Q: Which surface of the bacterial ribonuclease VapC does this 93-residue minibinder cover?

Target: MTLLLDTSLWIDFTRTRSPSHLKQFIAPFVLDPQAHLAEPVRFELLRSARPEEARLLEAQFATLPSLPTPADLWQQAIALGQACRQIGRTVLSLDLLVAAVALHHDAVLISFDADFDAIASVSELRLNRLVRPYSQTGT

Starting binder: GEEEYRQALIRMVEKLMATLDYQQPFIHAIKNGGGFIRESEAIMARLKELRGEIRAAKTKEELEEVEKEAEKARVRVRAFLILVYQRYFAENQ

Predicted structure:
Amino acid sequence: MTLLLDTSLWIDFTRTRSPSHLKQFIAPFVLDPQAHLAEPVRFELLRSARPEEARLLEAQFATLPSLPTPADLWQQAIALGQACRQIGRTVLSLDLLVAAVALHHDAVLISFDADFDAIASVSELRLNRLVRPYSQTGT
Amino acid sequence: GEEEYRQALIRMVEKLMATLDYQQPFIHAIKNGGGFIRESEAIMARLKELRGEIRAAKTKEELEEVEKEAEKARVRVRAFLILVYQRYFAENQ
């Protein structure tokens, strides 16, 4: 089963400041052999990376198979955005692009971002929308 | 065909080897990083072993079994490089 990991999982898993219980929760998805990268996700992660961070992130990305960008990416993203607006929802442009890639490849999109709930409600998007676990700290 | 499949697996393994080699400066910069160096060497040894197994495989079924091992190695490299990233930036922040 092809998985597309959204930016939200990738950020929380790789940052040193994320809590260990959150990284443990994410690990099964990021380390799944079927975990895939898409160009909109790669773009979002790299666009603000410092040079050394970008070099290390690129190495990690090289260990992931990539879902090819569809030739009709922009047309699909536009249609998704219009469908969301018809139900009164405005979602981020980058989320529409990620969803369009997932739809084209019939991949399961894995994300913490609730914006994808709206896209899934107006499309055939296969979504596994995760809720971040709270730490059970407090004795 | 079978030979195109074999060559694709070799290219995947060699890409992992090249990626790991490219990251050696970060791995060697880790303070008290002997364990990271040893893991890098163990992964490289496993990748070389897998490349040999891919070359030696005689049937499509044998290639499919080696592919499963190659996918495990790809995940192992990914997990390792994430740990290098985390350690390097924790030490250089």

A: A mostly helical patch, including target Phe13, Thr14, Val30 to Pro33, and much of Glu52 to Pro65. The binder meets it with helices 1 and 3. All structures and binding effects here come from computation rather than measurement.

Q: What does A90L do? The binder's Ala90, in helix 3, has no stable target contact.

A: It is predicted to be deleterious. The mutant has no reliable modelled pose, and the contacts don't explain why.

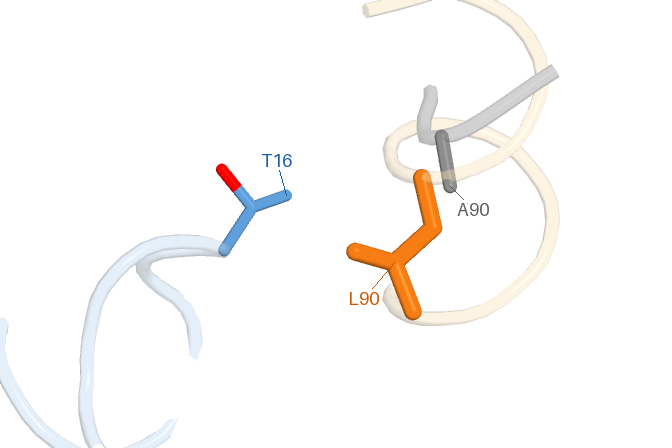
A90L beside target Thr16, with the old side chain gray, the new one orange and the target blue. The close-ups each come from a single predicted structure, whose polar contacts are dashed; the discussion ignores those that don't recur across predictions.

Q: And I82D, where helix 3 rests against target Phe13 and Gln60?

A: Strongly deleterious, by prediction, with no dependable pose. Aspartate probably puts a poorly solvated charge where isoleucine covers an aromatic ring.

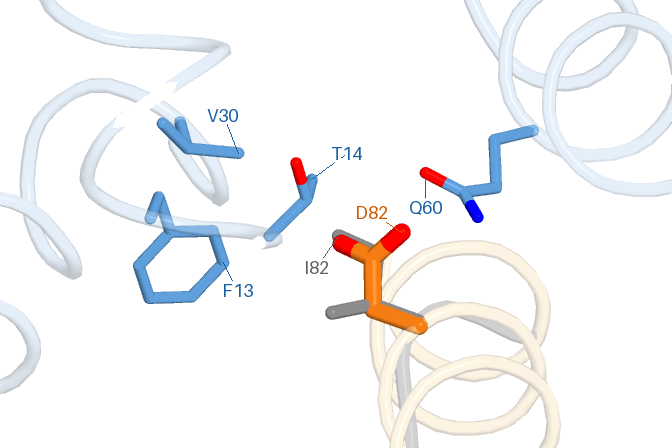
I82D laid onto the earlier design's pose, with target Phe13, Thr14, Val30 and Gln60.

Q: What about F26L with Q93L? Binder Phe26, in helix 1, touches target Glu52, Arg55 and Leu56, while the terminal Gln93 has no regular partner.

A: The pair is predicted to be deleterious, and its placement is uncertain. Losing the broad ring may be the cost, but the swaps aren't separated.

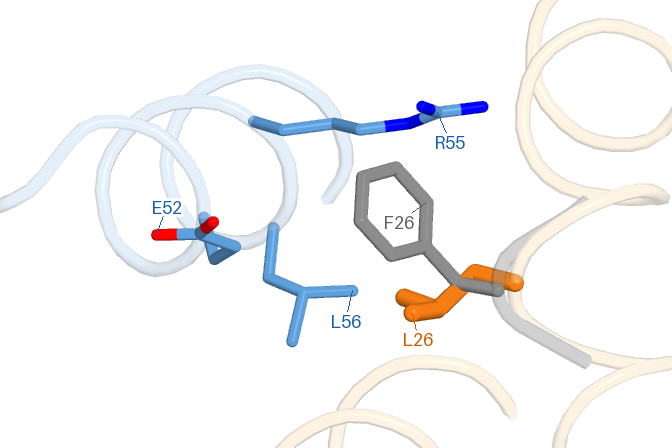
F26L with target Glu52, Arg55 and Leu56.

Q: V77L enlarges a helix 3 residue that touches target Thr63. How does it fare?

A: It is predicted to be beneficial, so this mutant becomes the incumbent, the best design so far and the base for further swaps. Leucine still touches Thr63, binder Arg74 gains a hydrogen bond to that residue's backbone, and binder Glu71 reaches target Pro33. The longer side chain may seat the helix better.

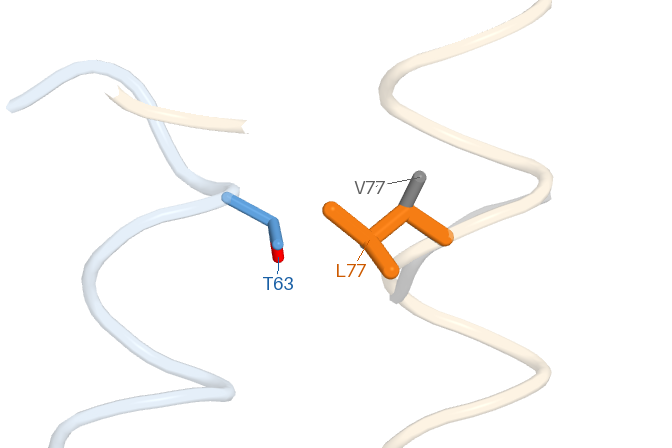
V77L with target Thr63.

Q: What of R78W? Binder Arg78, in helix 3, hydrogen-bonds to the target backbone at Val30, Asp32 and Thr63 and to the Thr63 side chain, and lies against Thr63 and Leu64.

A: The prediction is strongly deleterious, without a credible pose. Arginine's guanidinium can donate hydrogen bonds in several directions, which a rigid indole with one donor probably cannot replace.

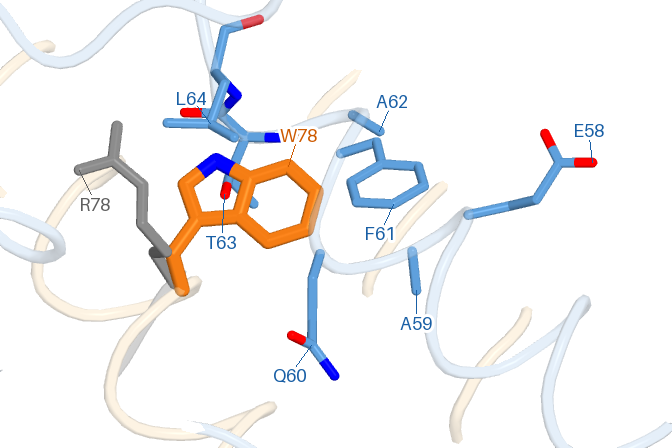
R78W laid onto the earlier design's pose, with target Glu58 through Leu64.

Q: Suppose K15M comes with Y88F. Binder Lys15, in helix 1, touches target Ala62, and Tyr88, in helix 3, grazes target Glu52 and Leu56.

A: Together they are predicted to be strongly deleterious, and no clear pose emerges. The binder loses a charge and a hydroxyl, but these light contacts don't explain so large an effect, and neither swap can be singled out.

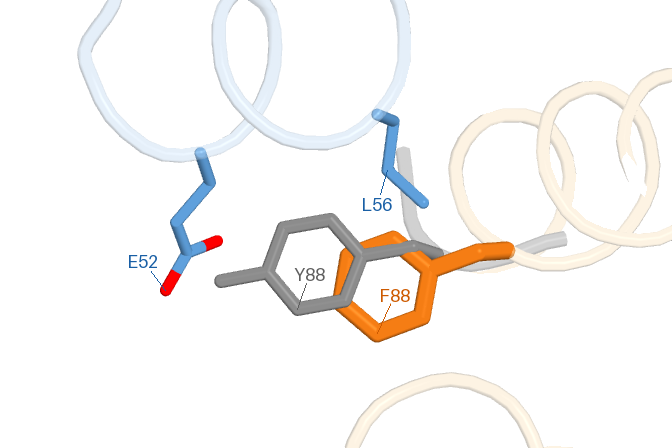
Y88F with target Glu52 and Leu56.

Q: And Y85K? This helix 3 tyrosine lies against target Thr14, Glu53, Leu56 and Leu57, and hydrogen-bonds to Glu53.

A: That swap is predicted to be strongly deleterious, leaving the pose unresolved. Lysine could in principle pair with glutamate, but it probably cannot cover the leucines as a ring does.

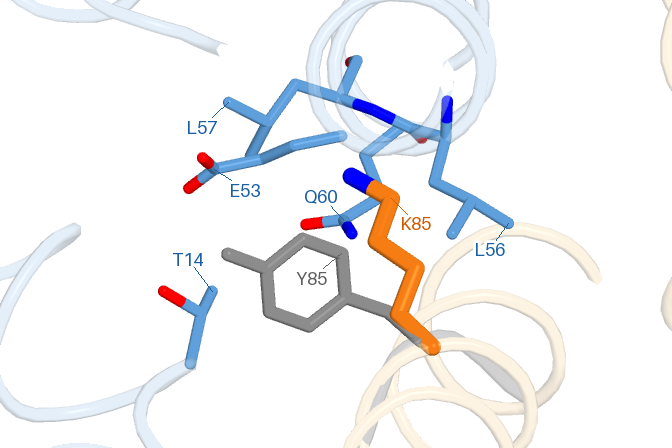
Y85K laid onto the earlier design's pose, with target Thr14, Glu53, Leu56, Leu57 and Gln60.

Q: How about R78Q, at the arginine that bonds to target Val30, Asp32 and Thr63?

A: It comes out strongly deleterious in the prediction, with no trustworthy placement. Glutamine is polar, but likely too short and too poor in donors to bridge those sites.

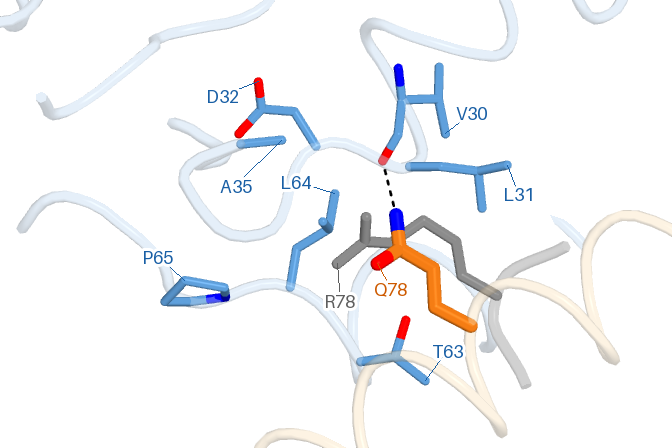
R78Q with target Val30, Leu31, Asp32, Thr63 and Leu64.

Q: Y22E changes a helix 1 tyrosine whose backbone hydrogen-bonds to target Arg55. What happens?

A: It is predicted to be strongly beneficial and joins V77L in the incumbent. The glutamate only brushes Arg55, and the two contacts gained with V77L disappear. Attraction between opposite charges is a plausible reason, though the direct contacts don't account for the size of the gain.

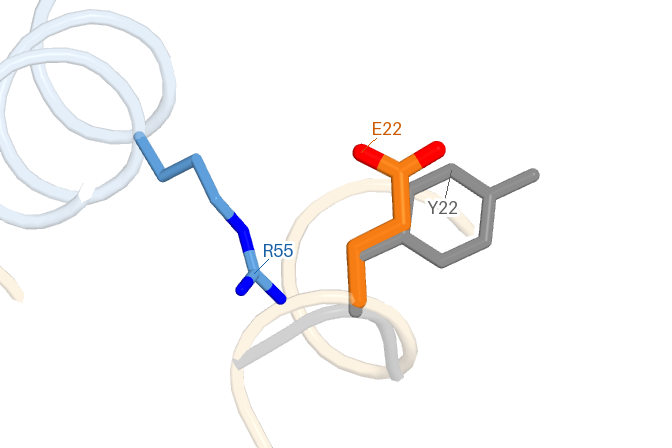
Y22E with target Arg55.

Q: What does L81E do, where helix 3 sits against target Ala59?

A: A strongly deleterious effect is predicted, and the pose becomes unreliable. Alanine's methyl group offers a carboxylate no partner, so burying a charge there is probably costly.

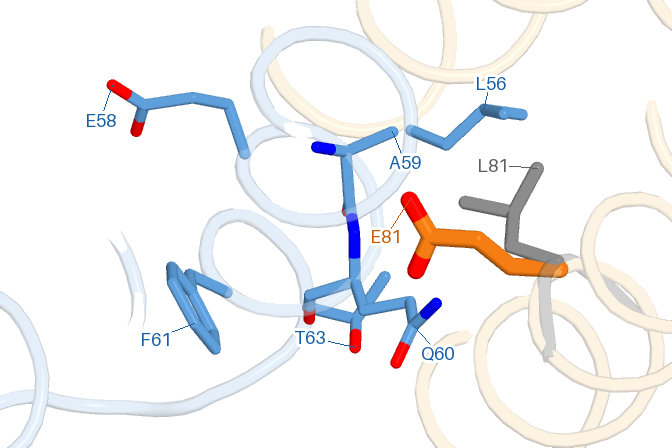
L81E laid onto the earlier design's pose, with target Leu56, Ala59, Gln60 and Thr63.

Q: Take E71I with F89L, both in helix 3. Binder Glu71 now has no stable contact, and Phe89 touches target Glu53 and Leu56.

A: This mutant is predicted to be beneficial, and both swaps enter the incumbent. Ile71 meets target Pro33, Leu89 shifts to target Thr16, and binder Tyr85 adds a contact with target Gln60. Nonpolar packing may improve at both ends of the patch, but neither swap earns the credit alone.

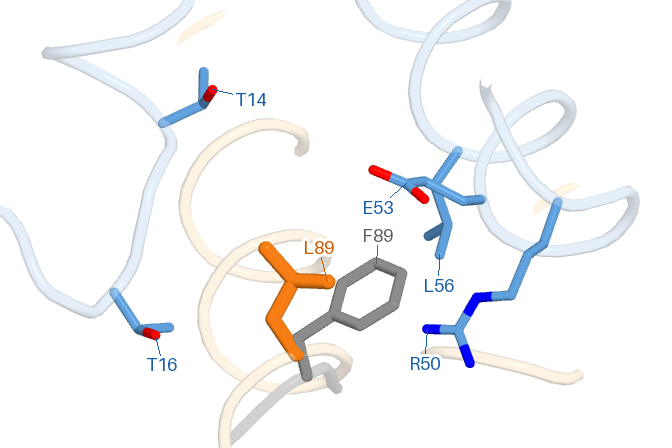
F89L with target Thr14, Thr16, Arg50, Glu53 and Leu56.

Q: How does Y85K fare in this incumbent, where the tyrosine touches target Gln60 as well as its earlier partners?

A: It is predicted to be deleterious. Lysine keeps target Leu56 and Leu57 but loses Thr14, Gln60 and Glu53, hydrogen bond included. Binder Leu89 picks up Leu56 as binder Gln23 and Tyr88 let go of it. A flexible chain seems to replace only part of tyrosine's packing.

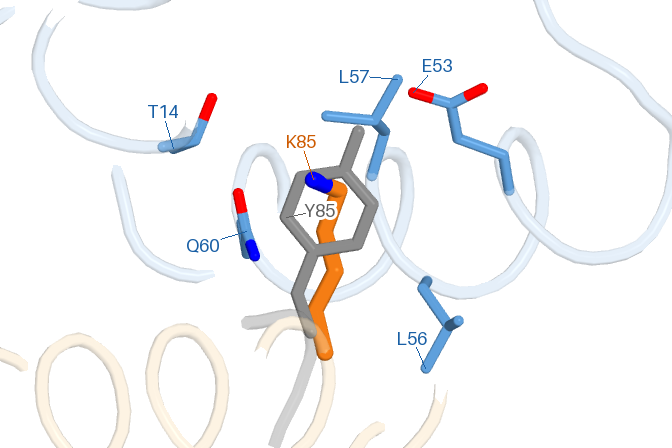
Y85K with target Thr14, Glu53, Leu56, Leu57 and Gln60.

Q: And K15T, shortening the lysine that touches target Ala62?

A: The prediction is neutral, so the incumbent stays. Threonine makes no lasting target contact, which suggests that this lysine's touch contributes little.

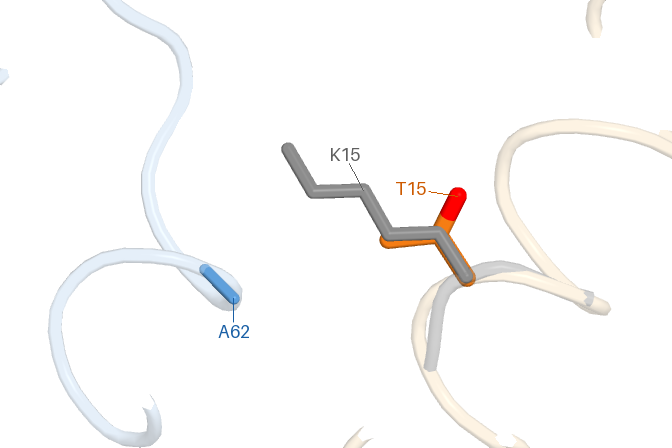
K15T with target Ala62.

Q: What if K15E at that position accompanies Q23M? Binder Gln23, in helix 1, hydrogen-bonds to the backbone of target Arg55 and touches Leu56 and Ala59.

A: The combination is predicted to be neutral and isn't kept. Glu15 has no stable contact, Met23 retains the packing without the hydrogen bond, and binder Thr19 loses target Ala62. That bond may be dispensable, although the swaps could offset each other.

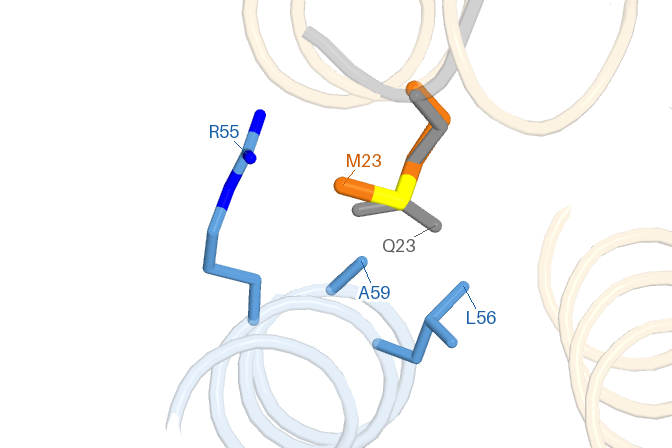
Q23M with target Arg55, Leu56 and Ala59.

Q: What about Q86L? This helix 3 glutamine bonds to the backbone of target Phe13 and touches Thr14.

A: Neutral is the predicted result, leaving the incumbent unchanged. Leucine keeps Thr14 but loses the bond, while binder Arg78 gains packing against target Val30. Nonpolar contact may make up the difference.

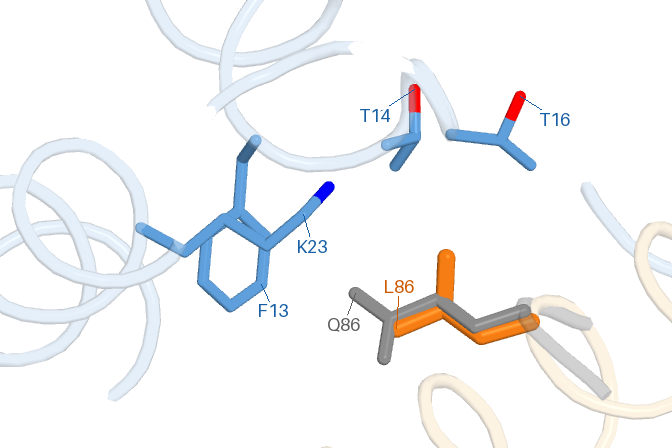
Q86L with target Phe13, Thr14, Thr16 and Lys23.

Q: What does R78Q do in this background? The arginine has the same hydrogen bonds as before and lies against target Leu31, Thr63 and Leu64.

A: It is predicted to be strongly deleterious. Glutamine still touches Leu31 and Thr63, but of the hydrogen bonds only the one to Val30 survives. Binder Arg74 gains bonds to the backbone of target Pro33 and Thr63, apparently too little to replace the network.

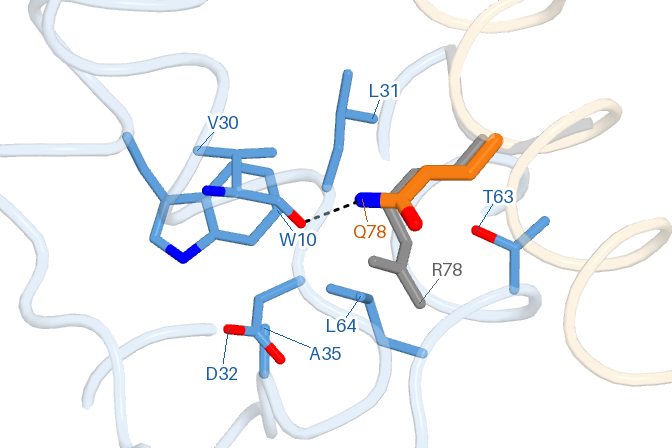
R78Q with target Val30, Leu31, Asp32, Thr63 and Leu64.

Q: And T19D with R78T? That changes the same arginine along with binder Thr19, in helix 1, which touches target Ala59 and Ala62.

A: The pair is predicted to be strongly deleterious, with no convincing pose. Losing arginine's bonds would fit the other mutants at position 78, though an aspartate beside two alanines could also hurt.

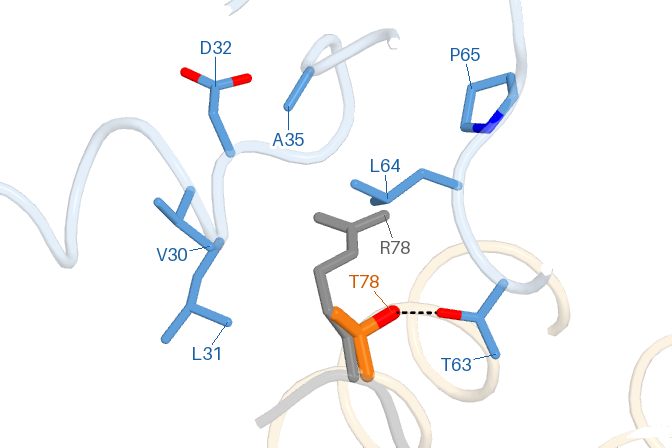
R78T with target Val30, Leu31, Asp32, Thr63 and Leu64.

Q: Which design is best overall?

A: The incumbent carrying Y22E, E71I, V77L and F89L, predicted to be far better than the start. In its confidently modelled interface, binder Glu22 forms a salt bridge with target Arg55.

Its sequence: GEEEYRQALIRMVEKLMATLDEQQPFIHAIKNGGGFIRESEAIMARLKELRGEIRAAKTKEELEEVEKEAIKARVRLRAFLILVYQRYLAENQ

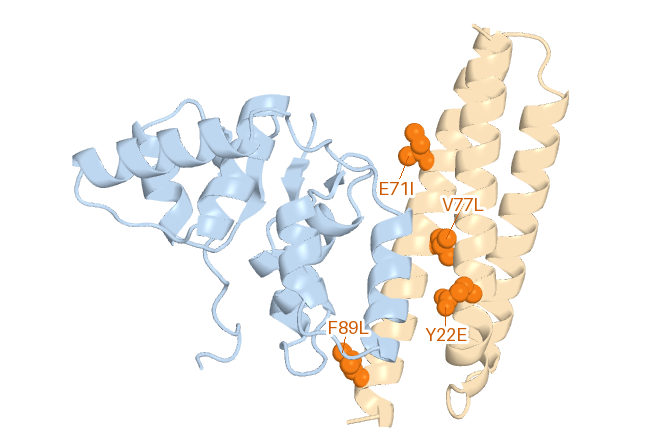
The whole final complex, with the target pale blue, the binder pale orange and side chains that differ from the start as orange spheres.

Q: So what does this target want from a binder?

A: The predictions favor a helix 3 that combines precise hydrogen bonds with nonpolar packing. Arginine at 78 ties together the target backbone at Val30, Asp32 and Thr63, and tyrosine at 85 covers target Leu56 and Leu57 while bonding to Glu53. Hydrophobic side chains at 81 and 82 suit target Ala59 and Phe13, and leucine is favored over valine at 77. On helix 1, glutamate is favored over tyrosine at 22, facing target Arg55.

Binder Ile71 and Leu89 are supported only as a pair, and the case for keeping Phe26 and Tyr88 also rests on double mutants. Positions 15, 23 and 86 appear more tolerant. The predictions argue against acidic residues at 81 or 82, lysine at 85, leucine at 90, and giving up the arginine at 78.